Student: The target is the PUA domain of the 60S ribosome subunit biogenesis protein NIP7 homolog from Dictyostelium discoideum. Its sequence is: KYKVWVKPSSEMSWMYGNNLLKAGLGRITEDTPANQGVVLFSMNDVPIGFGVTSKSTHECRKLDPQALVVYHYGDVG

The starting binder is a nanobody: QLQLVESGGGLVQAGGSMRLSCAASRNGIPPNGGWHRQAPGKQRELVAKIDSVPTSSADSVKGRFTISRDNTKNTVYLQMNSLKVEDTAVYYCAALNKLNDDAYWGQGTQVTVSS

The two are predicted to dock like this:
């Protein structure tokens, strides 16, 4: 399925309900579309929430660090 | 199978108000809900969502749009006040069912704000 991994530096921000920015994006599954439901994981493969992508995998490669990549819908905190 | 049905869109004058509804089918658990919109030539953007904290809304609609839920009807509403021409877009209801990778989308409802 479609997954997003969050860098350790951004995990707390996600757990406070903030959207995921490019700077916090660790990994994303190949060929993930924009507007796609995703499950978010820590870099240790622990699920930490779910949301909807704002950008596709391809688009994420070109974004500046402040660009939004995943809208927050829920977390485990 | 979960189905989302948007309603309530249409034509409204600038400064007016409109309420959108998004009803979930009886086959679904009421999901985390949100509204997105897509104006012509623009990327779809989140407008408002419901979560366990106070509801969030985009800066462009802050203070004008309010999202709410009626759990007895499995329905999520978007109340839009002080509408502006730039609010013209197709509005989509989205639902995510807990921690899975599926997002369910409605077909969209057109909102047109005339000056």
């Amino acid at each position: 399925k479609y997954k997003v991994w969050v860098k350790p530096s951004s995990e707390m921000s996600w757990m406070y309900g903030n959207n995921l920015l490019k700077a916090g994006l660790g990994r994303i599954t190949e060929d993930t579309p924009a507007n796609q439901g995703v499950v978010l994981f820590s870099m240790n493969d622990v699920p930490i929430g779910f949301g909807v992508t704002s950008k596709s995998t391809h688009e994420c490669r070109k974004l500046d660090p402040q660009a939004l990549v995943v809208y927050h819908y829920g977390d485990v905190g | 199978q979960l189905q989302l049905v948007e309603s309530g869109g249409g034509l409204v004058q600038a400064g007016g108000s409109m309420r959108l509804s998004c009803a979930a089918s009886r086959n679904g658990i009421p999901p985390n809900g949100g509204w997105h919109r897509q104006a012509p030539g623009k990327q779809r953007e989140l407008v408002a969502k419901i979560d366990s904290v106070p509801t969030s809304s985009a800066d462009s609609v802050k203070g004008r749009f309010t999202i709410s839920r009626d759990n007895t009807k499995n329905t999520v509403y978007l109340q839009m006040n002080s509408l502006k021409v730039e609010d013209t877009a197709v509005y989509y209801c989205a639902a995510l069912n807990k921690l899975n990778d599926d997002a369910y989308w409605g077909q969209g409802t057109q909102v047109t704000v005339s000056s």

Where does it sit?

Tutor: Mainly against strands bearing target N35, F50, V52 and Y71 to Y73. Numbering is sequential along each chain, not by an antibody scheme. All structures and binding changes here are computed rather than measured. Each design modifies the template, meaning the best binder so far.

Student: Can I order L96→Y without worrying about losing binding?

Tutor: No, predicted binding drops. In CDR3, L96 rests against target F50, G51, V52 and Y73. Tyrosine yields no reliable pose, so the cause is uncertain.

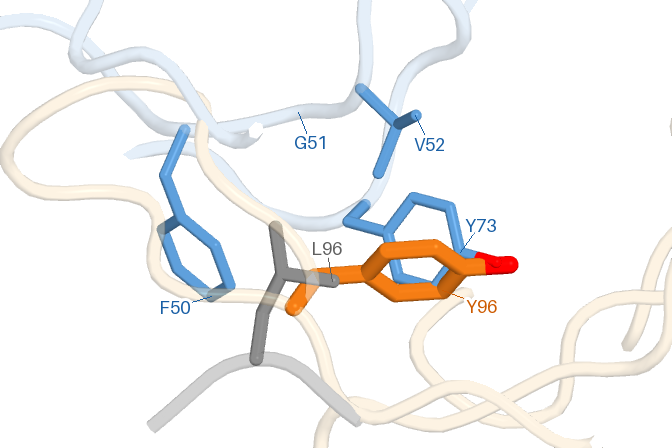
L96→Y overlaid on the template's pose, with the old side chain gray, the new one orange, and target F50, G51, V52 and Y73 blue. Here and below, any dashes link polar atoms that lie close in one sampled model; the text goes by what most predictions agree on, which may be fewer bonds.

Student: Does A103→R give better affinity than the template has?

Tutor: No, poorer predicted affinity. This CDR3 alanine grazes target G37 and V52. The arginine design cannot be placed confidently; a long, charged side chain may suit that nonpolar spot badly.

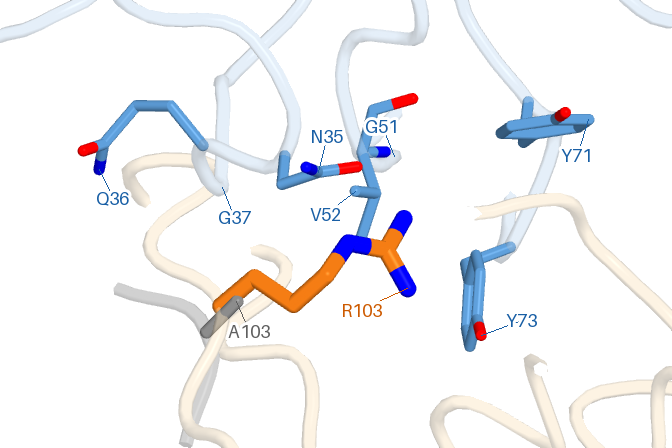
A103→R overlaid on the template's pose, near target G37, V52 and Y73.

Student: Is D102→Y something I'd regret ordering?

Tutor: Probably; modelled binding worsens. D102, in CDR3, only brushes target G37, and tyrosine gives no dependable pose, so contacts don't explain the loss.

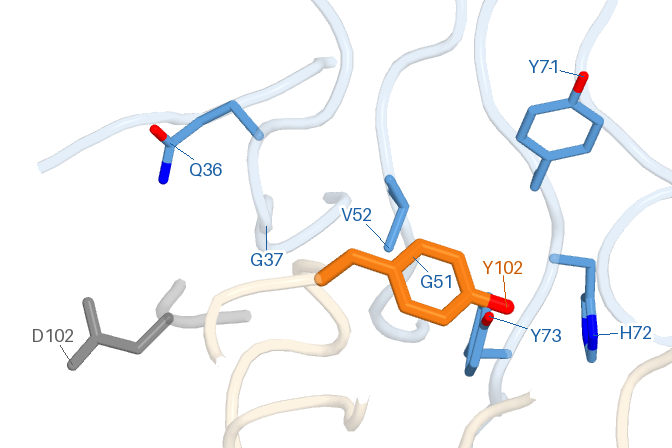
D102→Y overlaid on the template's pose, near target Q36, G37 and Y71.

Student: With L96→I, does the binder hold on any differently?

Tutor: Yes, it is predicted to lose hold, and its placement becomes uncertain. Isoleucine is also hydrophobic but branches nearer the backbone, so shape may matter against target F50 and Y73.

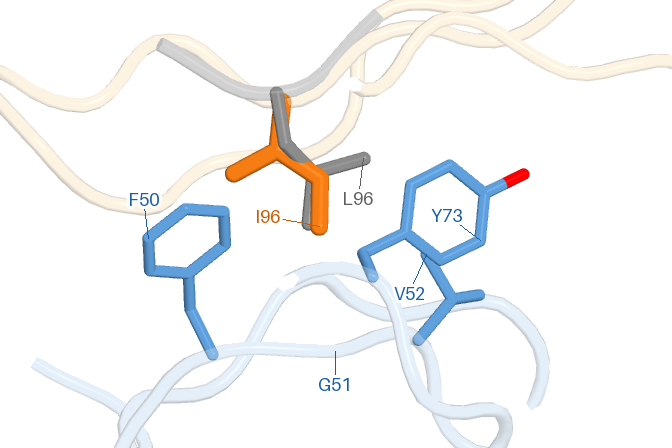
L96→I beside target F50, G51, V52 and Y73.

Student: Say what G34→N/L99→F does to the interaction.

Tutor: It loosens the predicted interaction. G34 in CDR1 skims target Y73, while L99 in CDR3 has no lasting contact. The new pose is unresolved, and neither replacement can be blamed alone.

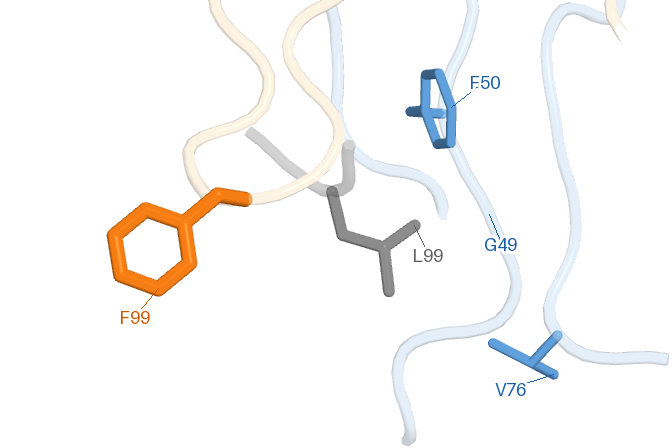
L99→F overlaid on the template's pose, near target G49, F50 and V76.

Student: Can I order N32→W/K49→T without risking binding?

Tutor: No, binding is expected to drop. N32 in CDR1 lies against target F50, and K49 in CDR2 hydrogen-bonds to target H72's backbone and side chain. No trustworthy pose emerges. Threonine may be too short for those bonds, or tryptophan too bulky.

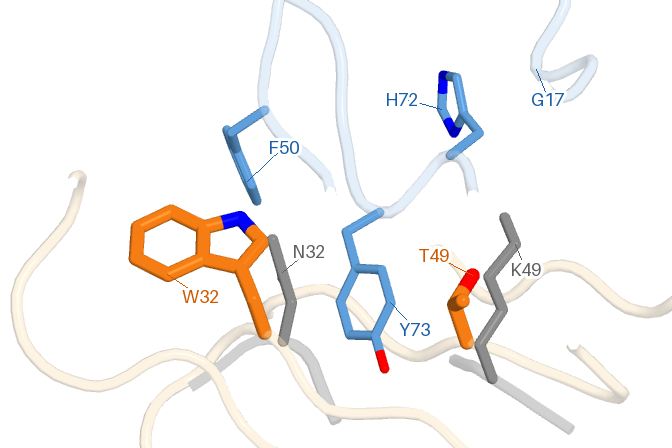
N32→W/K49→T beside target G17, F50, H72 and Y73.

Student: Does L99→S improve on the template's affinity?

Tutor: No, predicted affinity is about equal, so the template stays. Neither side chain steadily touches the target, which probably explains the tolerance.

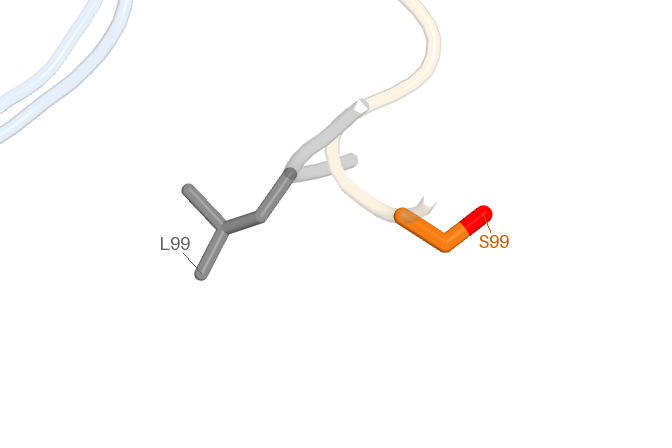
L99→S with the old binder overlaid on the new pose and no target residue close enough to draw.

Student: Would I regret ordering K49→H?

Tutor: Probably; computed binding gets worse, with no clear pose. Histidine is shorter than lysine and mostly uncharged, so it may miss the hydrogen bonds to target H72.

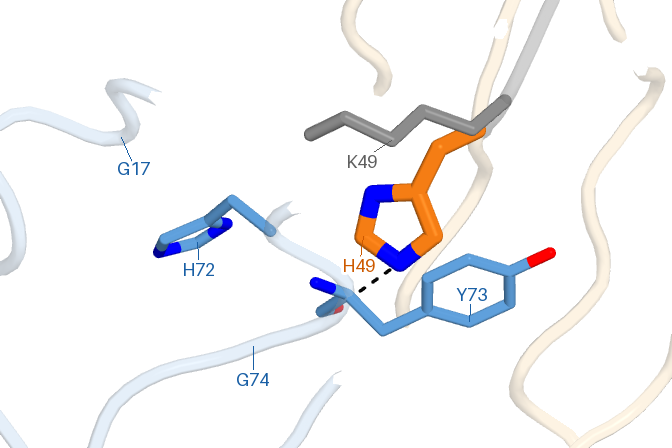
K49→H beside target G17, H72, Y73 and G74.

Student: If we swap in L99→A/A103→L, does the hold change?

Tutor: Not really; it is predicted to be much the same. Binder position 99 still has no steady contact. L103 settles against target Q36, G37 and V52, but binder L96 loses V52, perhaps cancelling the gain. Neither replacement is carried forward from this design.

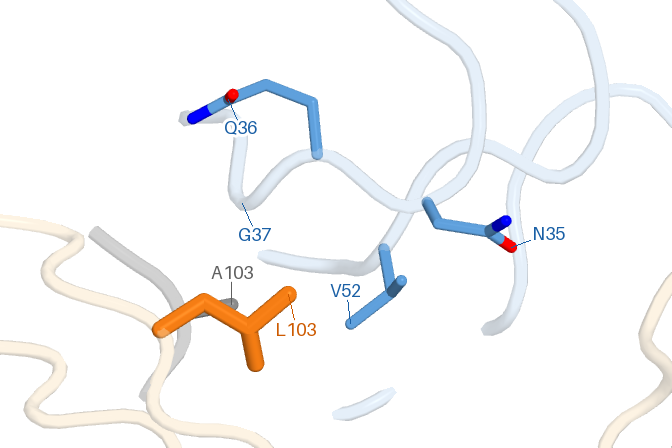
A103→L beside target N35, Q36, G37 and V52.

Student: Say what G34→F does to the interaction.

Tutor: It tightens the predicted interaction, and this design becomes the template. Phenylalanine packs against target Y73, which glycine hardly reaches, plausibly giving that ring an aromatic partner. The pose also shifts. Framework R44 trades packing against target N35 for hydrogen bonds to N35 and Y71, while binder N32 leaves target F50 and framework L46 loses its backbone bond to Y71.

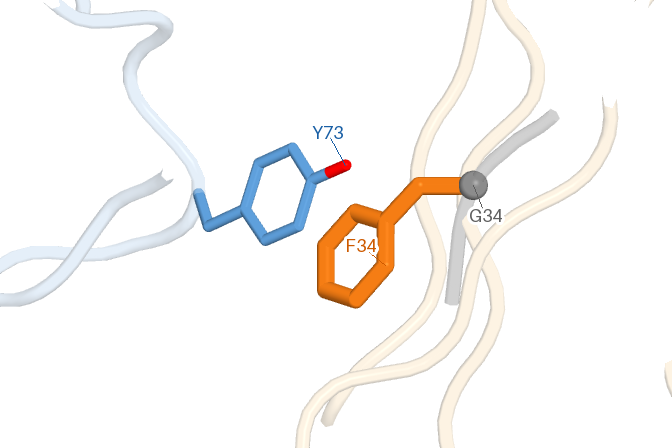
G34→F beside target Y73.

Student: On this template, can I order L96→Y without losing binding?

Tutor: No, predicted binding drops sharply. L96 now leans only on target Y73. Tyrosine leaves no credible pose, so there are no new contacts to explain the fall.

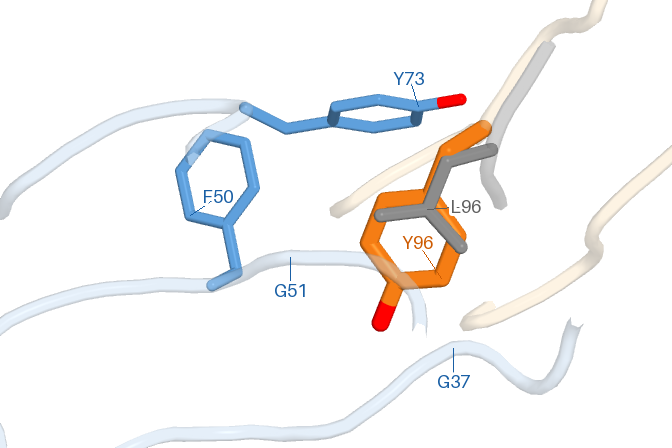
L96→Y overlaid on the template's pose, near target G37, F50, G51 and Y73.

Student: Does G33→A give better affinity?

Tutor: No, far poorer predicted affinity, without a settled pose. G33 has no steady target contact, so any reason is indirect: CDR1 may need a backbone shape that glycine adopts more easily.

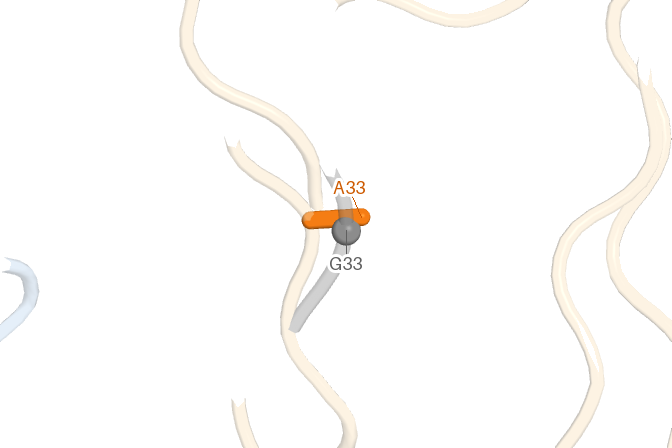
G33→A overlaid on the template's pose, with no target residue close enough to draw.

Student: Is D101→L something I'd regret?

Tutor: No, it improves predicted binding and joins the template. This CDR3 position gives up a hydrogen bond to target K1's backbone but keeps its own backbone bonds to target Q36 and G37. Its packing spreads from G37 to target Y2, V38, V39 and F50, a largely hydrophobic patch that probably suits leucine better than charged aspartate.

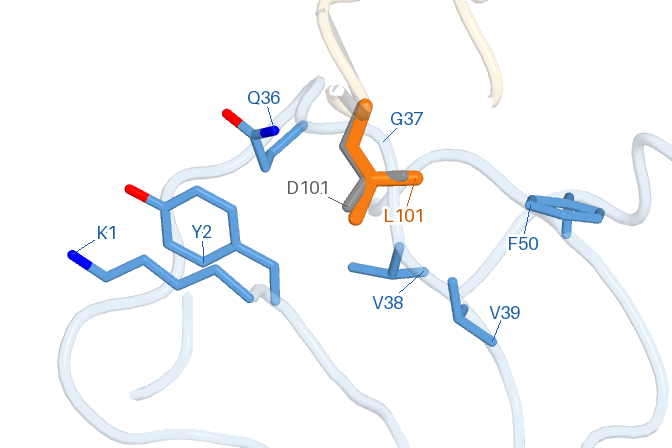
D101→L beside target K1, Y2, Q36, G37, V38, V39 and F50.

Student: If we swap in L96→Y now, does the binder hold on differently?

Tutor: Yes, its modelled hold weakens. Tyrosine keeps target Y73, adds G37 and F50, and hydrogen-bonds to V38's backbone. However, binder L101 loses its backbone bonds to target Q36 and G37 and its packing against G37, which may outweigh those gains.

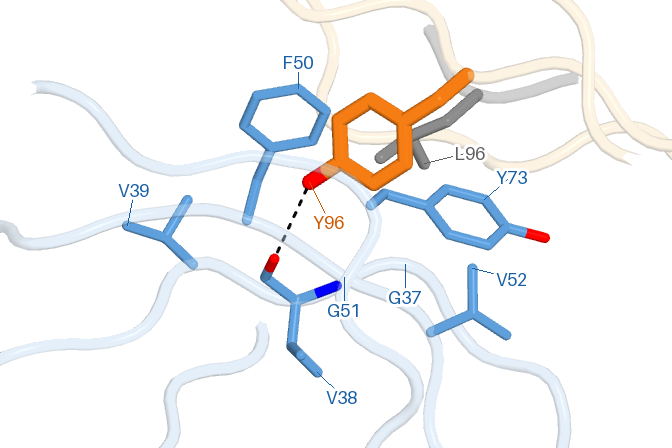
L96→Y beside target G37, V38, F50 and Y73.

Student: Say what K49→L does to the interaction.

Tutor: It greatly loosens the predicted interaction, leaving the pose in doubt. Lysine hydrogen-bonds to target H72 and lies against Y73. Leucine's side chain cannot form hydrogen bonds, a likely reason for the loss.

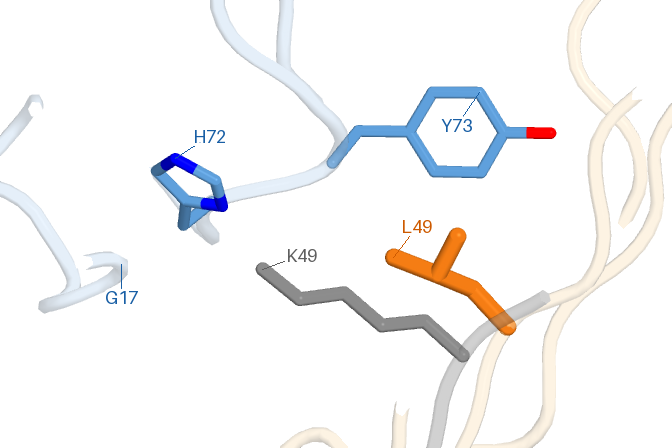
K49→L beside target G17, H72 and Y73.

Student: Can I order I29→A/L96→Y without worrying about binding?

Tutor: No, expect a large predicted drop. Y96 reaches beyond target Y73 to G37, F50, V52 and V38's backbone, but binder L46 loses target Y71 and binder L101 loses target F50. Position 29 in CDR1 has no steady target contact either way. Since the pair fares worse than L96→Y alone, I29 may support the binder's own loop.

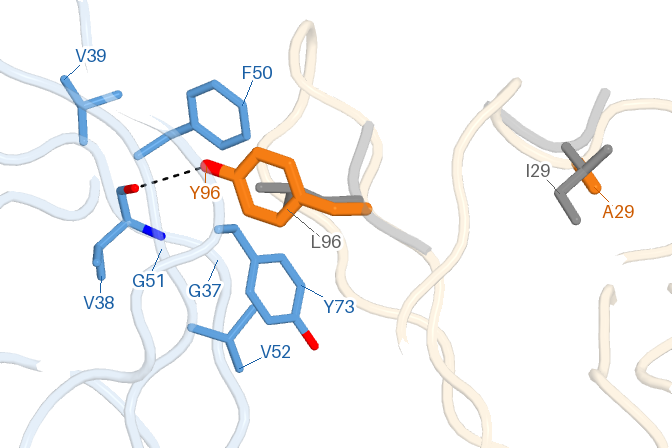
I29→A/L96→Y with target G37, V38, F50, V52 and Y73.

Student: Does L96→Y/A103→L give better affinity than the template has?

Tutor: Yes, better predicted affinity, and both enter the template. Y96 adds target F50 to Y73, while L103 covers target F50, V52 and Y73, replacing alanine's glancing contacts. Framework Q43 gains a hydrogen bond and packing with target K55, and binder R44 exchanges its bonds to target N35 and Y71 for packing against N35. Since tyrosine alone hurts, L103 seems to make it workable, perhaps by completing a hydrophobic cluster.

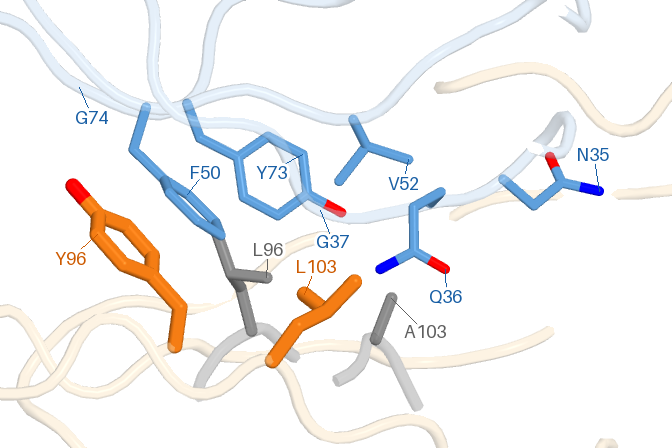
L96→Y/A103→L beside target F50, V52 and Y73.

Student: Would I regret ordering F34→G?

Tutor: Probably; predicted binding worsens. Glycine scarcely meets target Y73, and binder L103 loses target F50 and Y73. Binder N32 and K49 pick up contacts, apparently too little to make up for the missing ring.

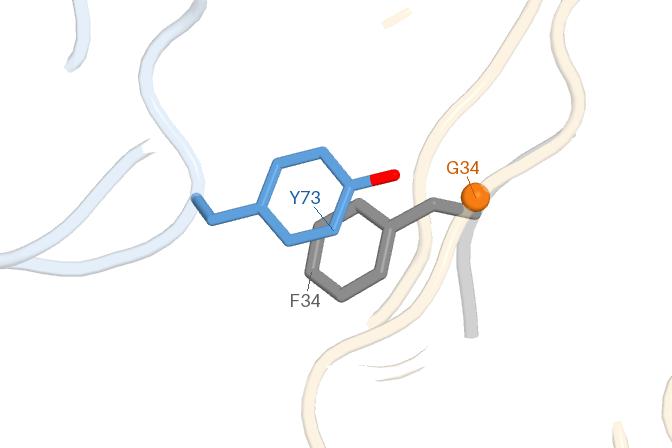
F34→G beside target Y73.

Student: With L103→K, does the hold change?

Tutor: Yes, it is predicted to be far weaker, with no convincing pose. Leucine sits among target F50, V52 and Y73, where burying lysine's charge is probably costly.

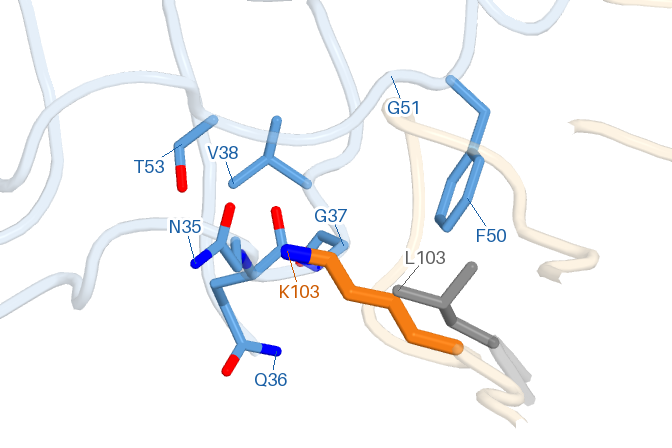
L103→K overlaid on the template's pose, near target N35, G37 and F50.

Student: Which design comes out best overall?

Tutor: The one carrying G34→F/L96→Y/D101→L/A103→L. It is predicted to bind far better than the start, with moderate confidence in its interface. Its sequence is: QLQLVESGGGLVQAGGSMRLSCAASRNGIPPNGFWHRQAPGKQRELVAKIDSVPTSSADSVKGRFTISRDNTKNTVYLQMNSLKVEDTAVYYCAAYNKLNLDLYWGQGTQVTVSS

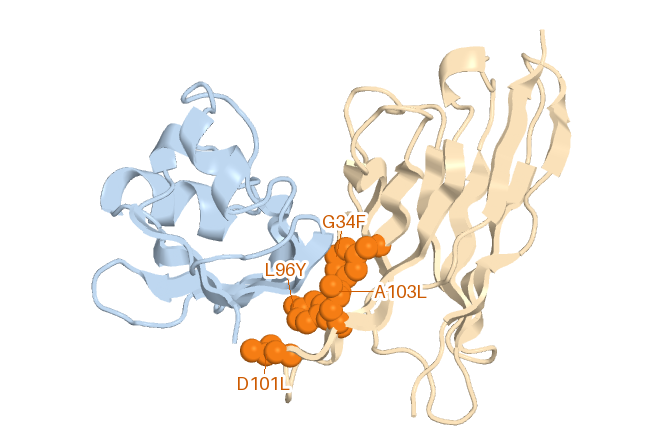
The whole final complex, with the target pale blue, the binder pale orange and side chains that differ from the start as orange spheres.

Student: So what does this target want from a binder?

Tutor: The predictions favor hydrophobic and aromatic cover over target F50, V52 and Y73. The binder supplies F34 against Y73, L101 against F50, and L103 across all three. Binder Y96 is favored only alongside L103, whose earlier pairing with A99 brings no gain, so these positions are best judged together.

Around that core, they favor keeping the polar partners: binder K49 with target H72, framework H36 with target Y73, and framework Q43 with target K55 and E59. Framework R44 and W105 meet target N35, and L46 meets target Y71, though no framework replacement is tested.

On the binder, they disfavor arginine or lysine at 103, histidine or leucine at 49, isoleucine at 96, tyrosine at 102, and alanine at 33 and probably 29. Position 99 tolerates serine, but G33 shows that lacking target contacts does not make a residue free to change.